User: The target is a beta-lactamase-related domain-containing protein from a Nitrospirota bacterium.

Target sequence: MKHKLKGNYEREREVWLDGERLDPKPSQKYHNHSPDGFNWGYLGSGCAQLALAIMLKLTGEAVGYQMFKEKVIAGLPQGESFEIEFEL

Starting nanobody, numbered sequentially: DVQLVESGGGLVQPGGSLRLSCAASESISSDDPMAWYRQGPGEQRELVAVIAPGYGNIYADSVKGRFTISRDNAKNMVYLLMSNLRPEDTAVYYCNRWGKDPWGQGTQVTVSS

Predicted starting complex, target first:
């Protein structure tokens, strides 16, 4: 199933998944990697938080979120906005 | 250390096609993502396409439906097939692993009528 992911770096690193703003809070309650919310483009805590939030939202489970971080989130353009489509 | 060398760029008219190649100096694990990035005149480097094992091929919205990323592990090659090219696709194209330093010299693609 294809999904759209959009990140607005200039708007406090706001992320949109399938047209809906992705709230960091539910994933932080599950496992708080990053109190400051989401980031992308490197291997780090903000990127882990984003990957966790996406997997929880799309699948209802955390399974595989570290792999998703490594394979997808870490390669996004660091410090910049983006808009991509990916499959699960 | 893996070295990546890009080739296949050139001058092409709008609507044309090119296939870019990325030669790796040694075998790259099939579990490792490989990506194409591009940098246009006066612009920041942007992601174009990724082979992300387990998550399909990922494309920037601006190239979706026109570009195809692929790899040939037996030949240590990654490709970017570009079709229906537009002037805004003009850029230096780079092959890379997760956007890590160092970057290669890239290959220039120029789309001009």
């Amino acid at each position: 199933m294809k999904h759209k992911l959009k990140g607005n770096y200039e708007r406090e690193r706001e992320v949109w998944l399938d047209g809906e703003r992705l709230d960091p809070k539910p994933s932080q309650k599950y496992h708080n990697h990053s109190p400051d919310g989401f980031n992308w483009g490197y291997l780090g805590s903000g990127c882990a938080q984003l990957a966790l939030a996406i997997m929880l939202k799309l699948t209802g489970e955390a399974v595989g979120y570290q792999m998703f971080k490594e394979k997808v989130i870490a390669g996004l353009p660091q410090g910049e906005s983006f808009e991509i489509e990916f499959e699960l | 250390d893996v070295q990546l060398v890009e080739s296949g760029g050139g001058l092409v008219q709008p609507g044309g096609s090119l296939r870019l190649s990325c030669a790796a100096s040694e075998s790259i694990s099939s579990d490792d993502p490989m990506a194409w990035y591009r940098q246009g005149p006066g612009e920041q480097r942007e992601l174009v396409a990724v082979i992300a094992p387990g998550y399909g091929n990922i494309y920037a919205d601006s190239v979706k439906g026109r570009f195809t990323i692929s790899r040939d592990n037996a030949k240590n090659m990654v490709y970017l097939l570009m079709s229906n090219l537009r002037p805004e696709d003009t850029a230096v194209y780079y092959c890379n692993r997760w956007g890590k330093d160092p970057w290669g010299q890239g290959t220039q693609v120029t789309v001009s009528s």

Model: All structures and binding effects here are computed, not measured.

User: Suppose I change the binder's Tyr55 to Trp. What happens to binding?

Model: Predicted binding decreases. Tyr55, in CDR2, nestles against the target's Met67, Phe68, Lys71, Val72 and Leu88, and hydrogen-bonds to the backbones of Phe68 and Glu87. With Trp, no reliable complex emerges, perhaps because the double ring is too bulky for this largely hydrophobic patch. The starting design remains the incumbent.

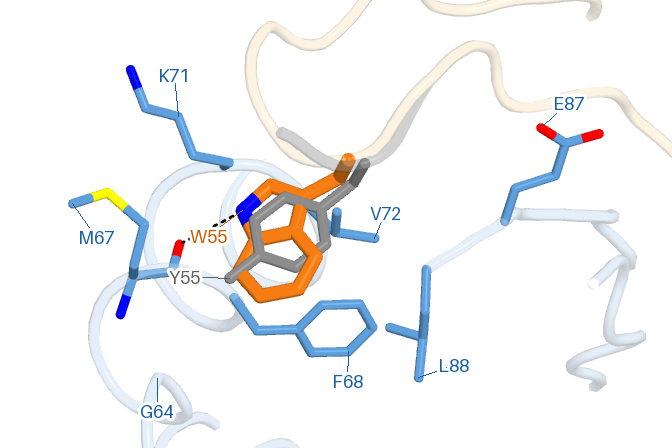
Tyr55 to Trp near target Met67, Phe68 and Val72, with the old side chain gray, the new one orange and target residues blue. In every panel, a dashed line is a polar contact in that particular model; the discussion ignores those that don't recur across predictions.

User: Do Val50 to Ile and Tyr55 to Phe together improve the fit to the target?

Model: Yes, predicted binding improves, and this design becomes the incumbent. In CDR2, Ile50 reaches the target's Gly75, whereas Val made no lasting contact. Phe55 keeps the tyrosine's packing but loses its hydrogen bonds, and the binder's Trp98 leaves target Leu43. Added nonpolar contact may outweigh these losses, though neither mutation can be credited alone.

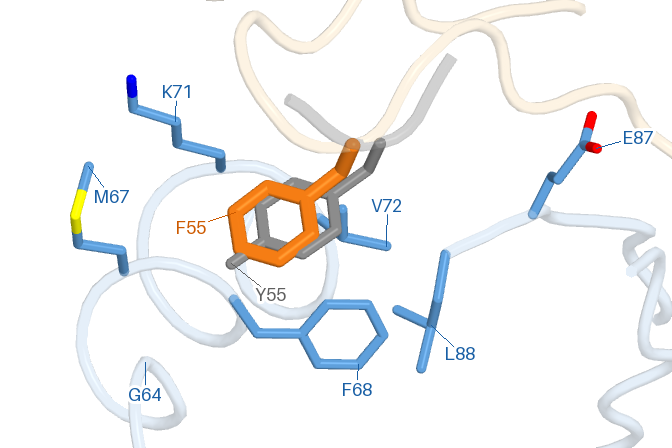
Tyr55 to Phe among target Met67, Phe68, Lys71, Val72 and Leu88.

User: With Ala52 to Asp and Lys100 to Gln, is the binder stronger or weaker than the incumbent?

Model: Much weaker, by prediction, so both are dropped. Ala52 in CDR2 rests against the target's Lys71, while Lys100 in CDR3 hydrogen-bonds to target Gln78 and the Gly41 backbone. The variant has no dependable binding mode. Burying a carboxylate or shortening the lysine could each be responsible.

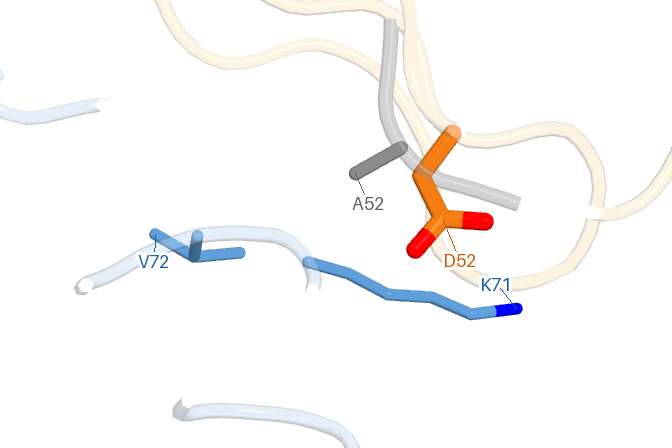
Ala52 to Asp, overlaid on the incumbent's pose, beside target Lys71 and Val72.

User: If Ile58 to Trp goes into the binder, is the complex more or less stable?

Model: Far less stable in the prediction, and the incumbent stays. Ile58 in CDR2 sits against Val72 on the target's helix and Ile84 and Phe86 on its strand. With Trp the placement becomes uncertain, suggesting that a large, rigid ring cannot fit between them.

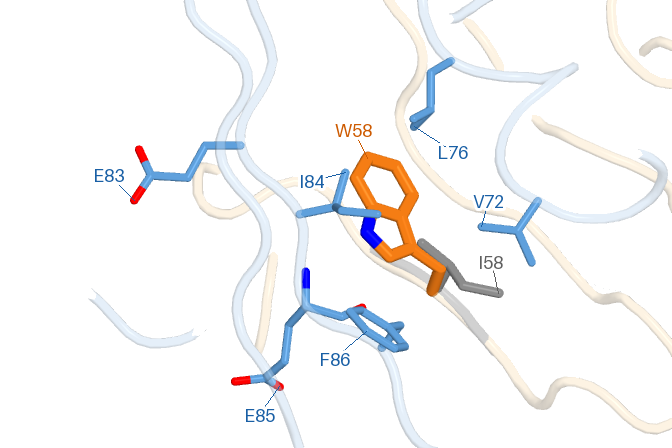
Ile58 to Trp, overlaid on the incumbent's pose, near target Val72, Ile84 and Phe86.

User: What happens to binding if I introduce Ile50 to Thr?

Model: It is expected to decrease, so Ile stays. Ile50 touches the target's Gly75, while the Thr design finds no convincing pose. Threonine is shorter and more polar, and may leave a gap without reaching a hydrogen-bond partner.

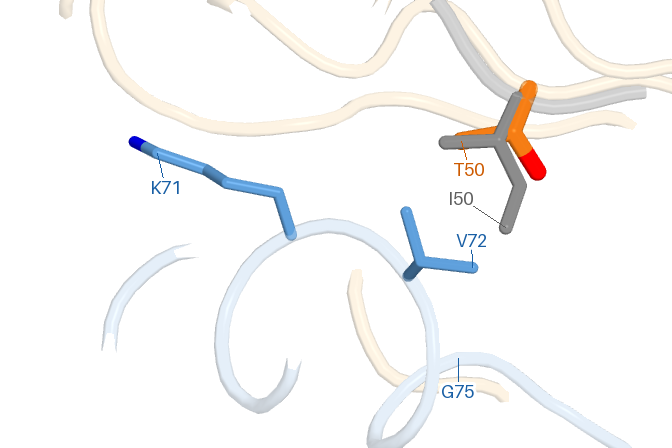
Ile50 to Thr near target Lys71, Val72 and Gly75.

User: Do Pro33 to Leu and Tyr59 to Asp make the interface more complementary?

Model: No, modelled binding worsens sharply, and neither is kept. Pro33 in CDR1 leans on the target's Lys71, and Tyr59 in CDR2 pairs backbone to backbone with target Glu85. The variant cannot be placed confidently. Asp might repel Glu85, or losing proline might loosen CDR1; this pair cannot separate the two effects.

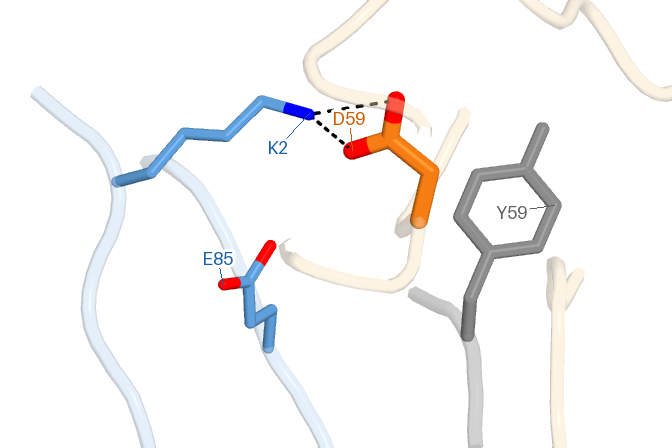
Tyr59 to Asp near target Lys2 and Glu85.

User: Which describes Phe55 to Leu with Trp98 to Lys, a stronger binder or a weaker one?

Model: A far weaker one is predicted, leaving the incumbent in place. Phe55 covers the target's patch around Phe68, while Trp98 in CDR3 only grazes target Glu70 and Ala74. No trustworthy complex forms without the two aromatics. Their contacts make Phe55 the likelier loss, but either could matter.

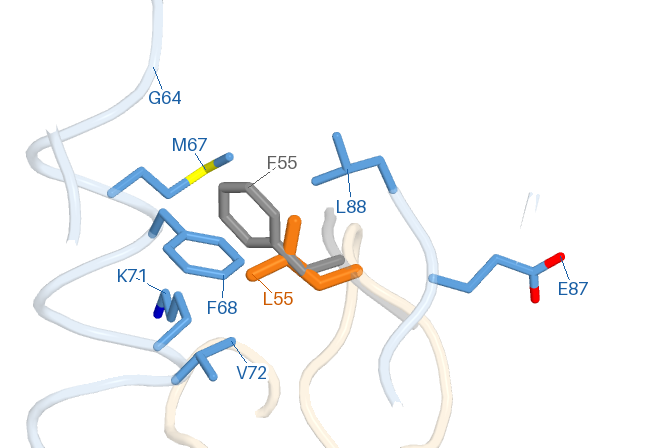
Phe55 to Leu among target Met67, Phe68, Val72 and Leu88.

User: Would Tyr59 to Ile make the complex more or less stable?

Model: More stable, as computed, making this the new incumbent. Ile59 keeps the backbone hydrogen bond to the target's Glu85. Elsewhere, binder Ile58 loses its packing with Phe86, and binder Lys64 its packing with Glu85, so the contacts don't explain the gain. Possibly the beta-branched side chain favors the extended backbone needed for strand pairing.

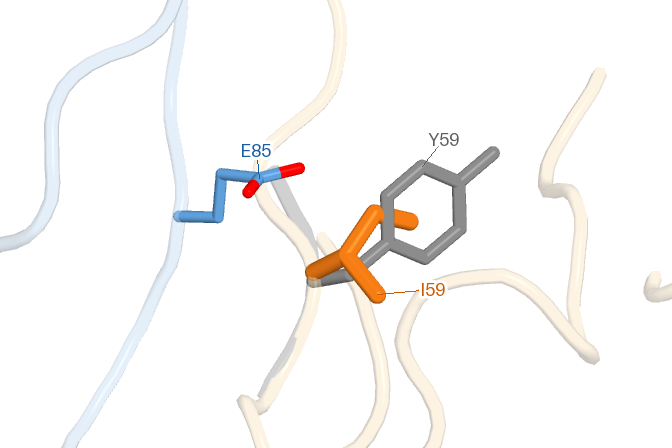
Tyr59 to Ile beside target Glu85.

User: Say I introduce Ile50 to Arg. How does binding respond?

Model: Predicted binding increases greatly, and this design takes over as incumbent. Arg50 trades the contact with target Gly75 for a hydrogen bond to the Lys71 backbone. Its length probably lets it reach a carbonyl near the helix end, which Thr could not.

The surroundings shift too. Binder Gln44 gains a hydrogen bond to Glu80, Phe55 regains its backbone bond to Glu87, and Lys64 packs against Glu85 again while moving away from the target's like-charged Lys4. Binder Pro33 and Ala52 no longer press against Lys71.

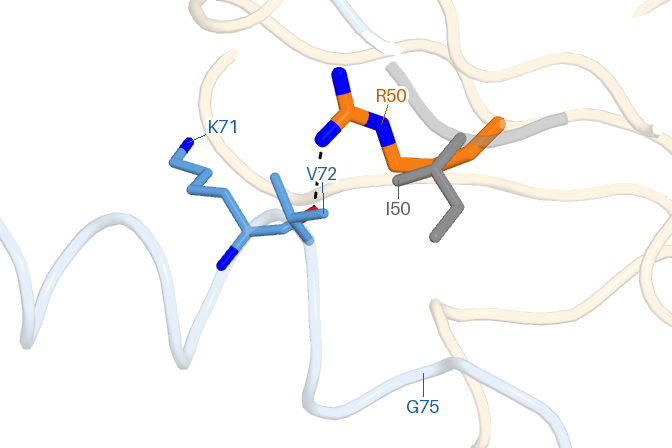
Ile50 to Arg near target Lys71, Val72 and Gly75.

User: Does Pro53 to Val improve complementarity?

Model: No, predicted binding is essentially unchanged, so Pro stays. Pro53 in CDR2 only brushes the target's Lys71, whereas Val53 hydrogen-bonds to it through the backbone. That bond may merely offset the loss of proline's rigidity.

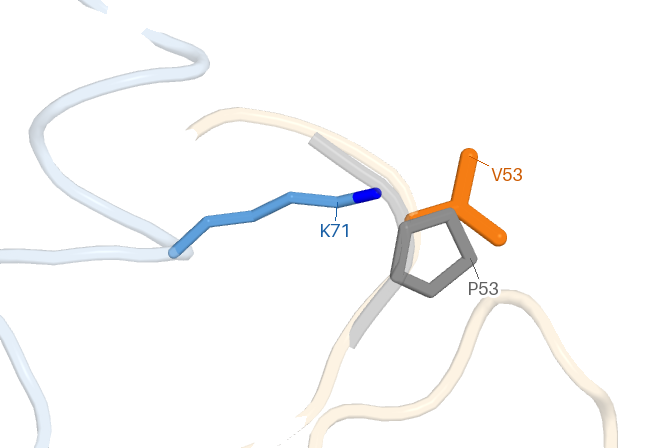
Pro53 to Val beside target Lys71.

User: Is a design with Ile58 to Leu and Lys100 to Gly stronger or weaker than the incumbent?

Model: It is predicted to be much weaker and is set aside. Ile58 contacts the target's Val72 and Ile84, while Lys100 now has no persistent partner. The variant has no well-defined pose. Leucine may fit poorly, or glycine may make CDR3 too flexible.

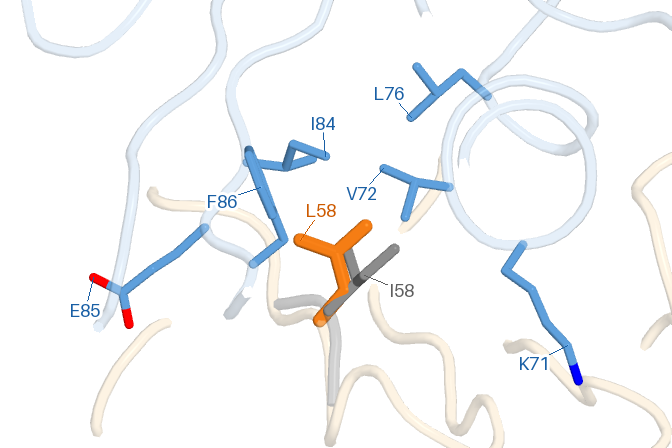
Ile58 to Leu, overlaid on the incumbent's pose, near target Val72 and Ile84.

User: With Phe55 to Met and Ile58 to Tyr, is the complex more or less stable?

Model: Much less stable in the model, so neither carries forward. Phe55 and Ile58 cover adjoining hydrophobic surfaces that share the target's Val72, and replacing both leaves no credible arrangement. Flexible Met may pack less well than a ring, and Tyr may crowd the strand, but their separate effects are unknown.

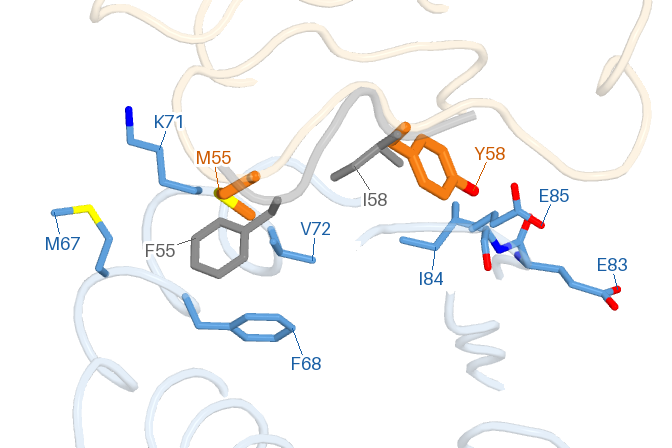
Phe55 to Met and Ile58 to Tyr, overlaid on the incumbent's pose, near target Phe68, Val72 and Ile84.

User: What happens to binding with Phe55 to Leu alone?

Model: It drops steeply in the prediction, so Phe stays. The ring spans the target's Met67, Phe68, Lys71, Val72 and Leu88, and with Leu the docking becomes unreliable. Hydrophobicity alone seems insufficient. Since Trp also fared poorly, the patch appears to suit a single flat ring.

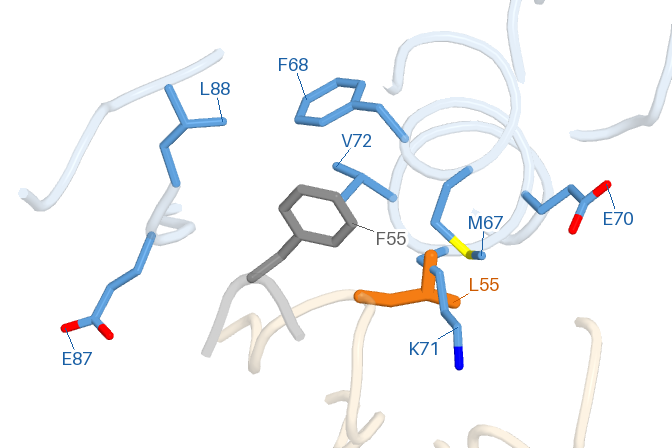
Phe55 to Leu, overlaid on the incumbent's pose, among target Met67, Phe68, Val72 and Leu88.

User: Does Trp98 to Asn give a better match to the target?

Model: No, computed binding is far worse, and Trp is retained. In the current incumbent, Trp98 lies against the target's Lys71, Val72 and Gly75 and hydrogen-bonds to the Glu70 and Lys71 backbones. The Asn design has no secure pose. Asn can donate hydrogen bonds too, but presumably lacks the indole's reach and broad surface.

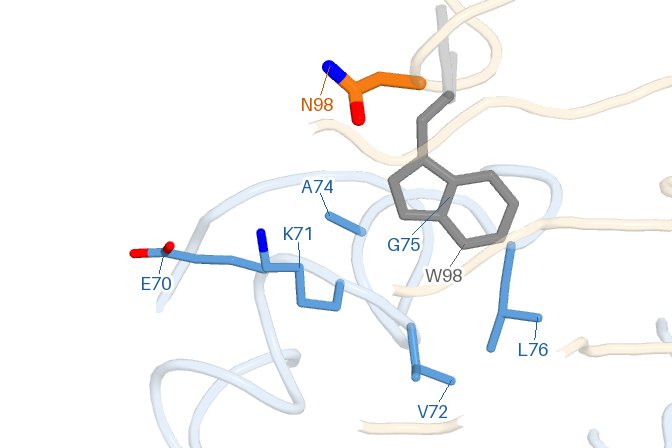
Trp98 to Asn near target Glu70, Lys71, Val72 and Gly75.

User: Does Gly56 to Ser make a stronger binder or a weaker one?

Model: A much weaker one, by prediction, so Gly stays. Gly56 in CDR2 only skims the target's Glu87, while Ser packs against it and forms a hydrogen bond. However, neighboring Phe55 loses its contacts with target Phe68 and Val72 and its backbone bond to Glu87. The new side chain apparently shifts the loop, costing more than it adds.

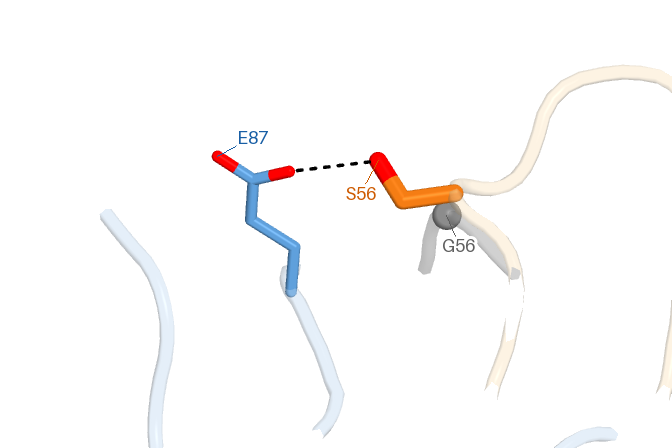
Gly56 to Ser beside target Glu87.

User: If Ile58 to Leu goes in by itself, is the complex more or less stable?

Model: Far less stable, as modelled, and the incumbent holds. Ile58 fits against the target's Val72 and Ile84, whereas the Leu design cannot be positioned with confidence. The two residues are isomers, so branching probably matters, for packing or for backbone shape. This mutation could account for the earlier decline when it was paired with Lys100 to Gly.

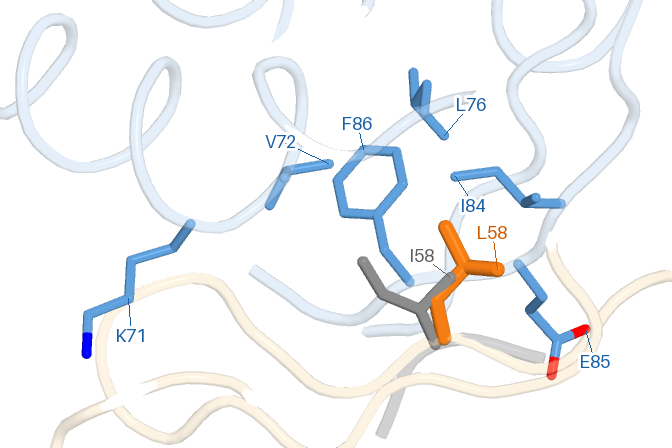
Ile58 to Leu, overlaid on the incumbent's pose, near target Val72, Ile84 and Phe86.

User: Which design is best overall?

Model: The one carrying Val50 to Arg, Tyr55 to Phe and Tyr59 to Ile. It is predicted to bind far better than the start, with moderate confidence in its interface.

Its sequence is: DVQLVESGGGLVQPGGSLRLSCAASESISSDDPMAWYRQGPGEQRELVARIAPGFGNIIADSVKGRFTISRDNAKNMVYLLMSNLRPEDTAVYYCNRWGKDPWGQGTQVTVSS

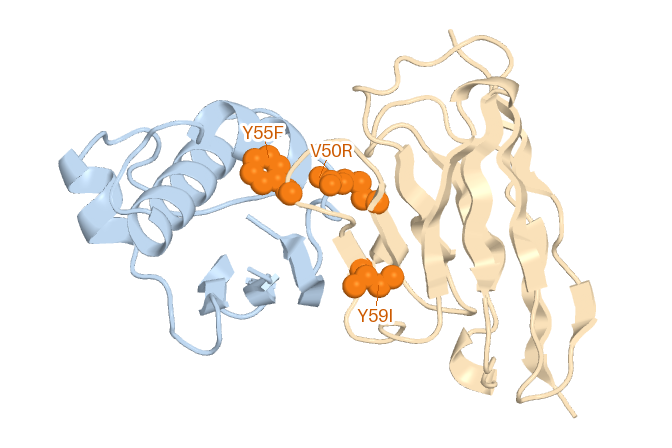
The final complex, with the target pale blue, the binder pale orange and side chains that differ from the start as orange spheres.

User: What does this target want from a binder?

Model: The predictions favor closely fitted hydrophobic side chains between the target's helix and strand: Phe at binder position 55 against Met67, Phe68, Lys71, Val72 and Leu88, and Ile at 58 against Val72 and Ile84. Near the helix end, they favor long hydrogen-bond donors, with Arg50 and Trp98 reaching the target's backbone and Trp98 also supplying broad packing.

Along the strand, they favor backbone pairing from binder Phe55, Ile59 and Asp61 to target Glu87, Glu85 and Glu83. Salt bridges from binder Asp61 to target Lys4 and binder Lys64 to target Glu85 persist from the start, though neither is tested by mutation.

They argue against Trp or Leu at 55 or 58, short polar residues at 50 or 98, and Ser in place of Gly56. An extra hydrogen bond appears to be a poor trade if it disturbs the packing of Phe55.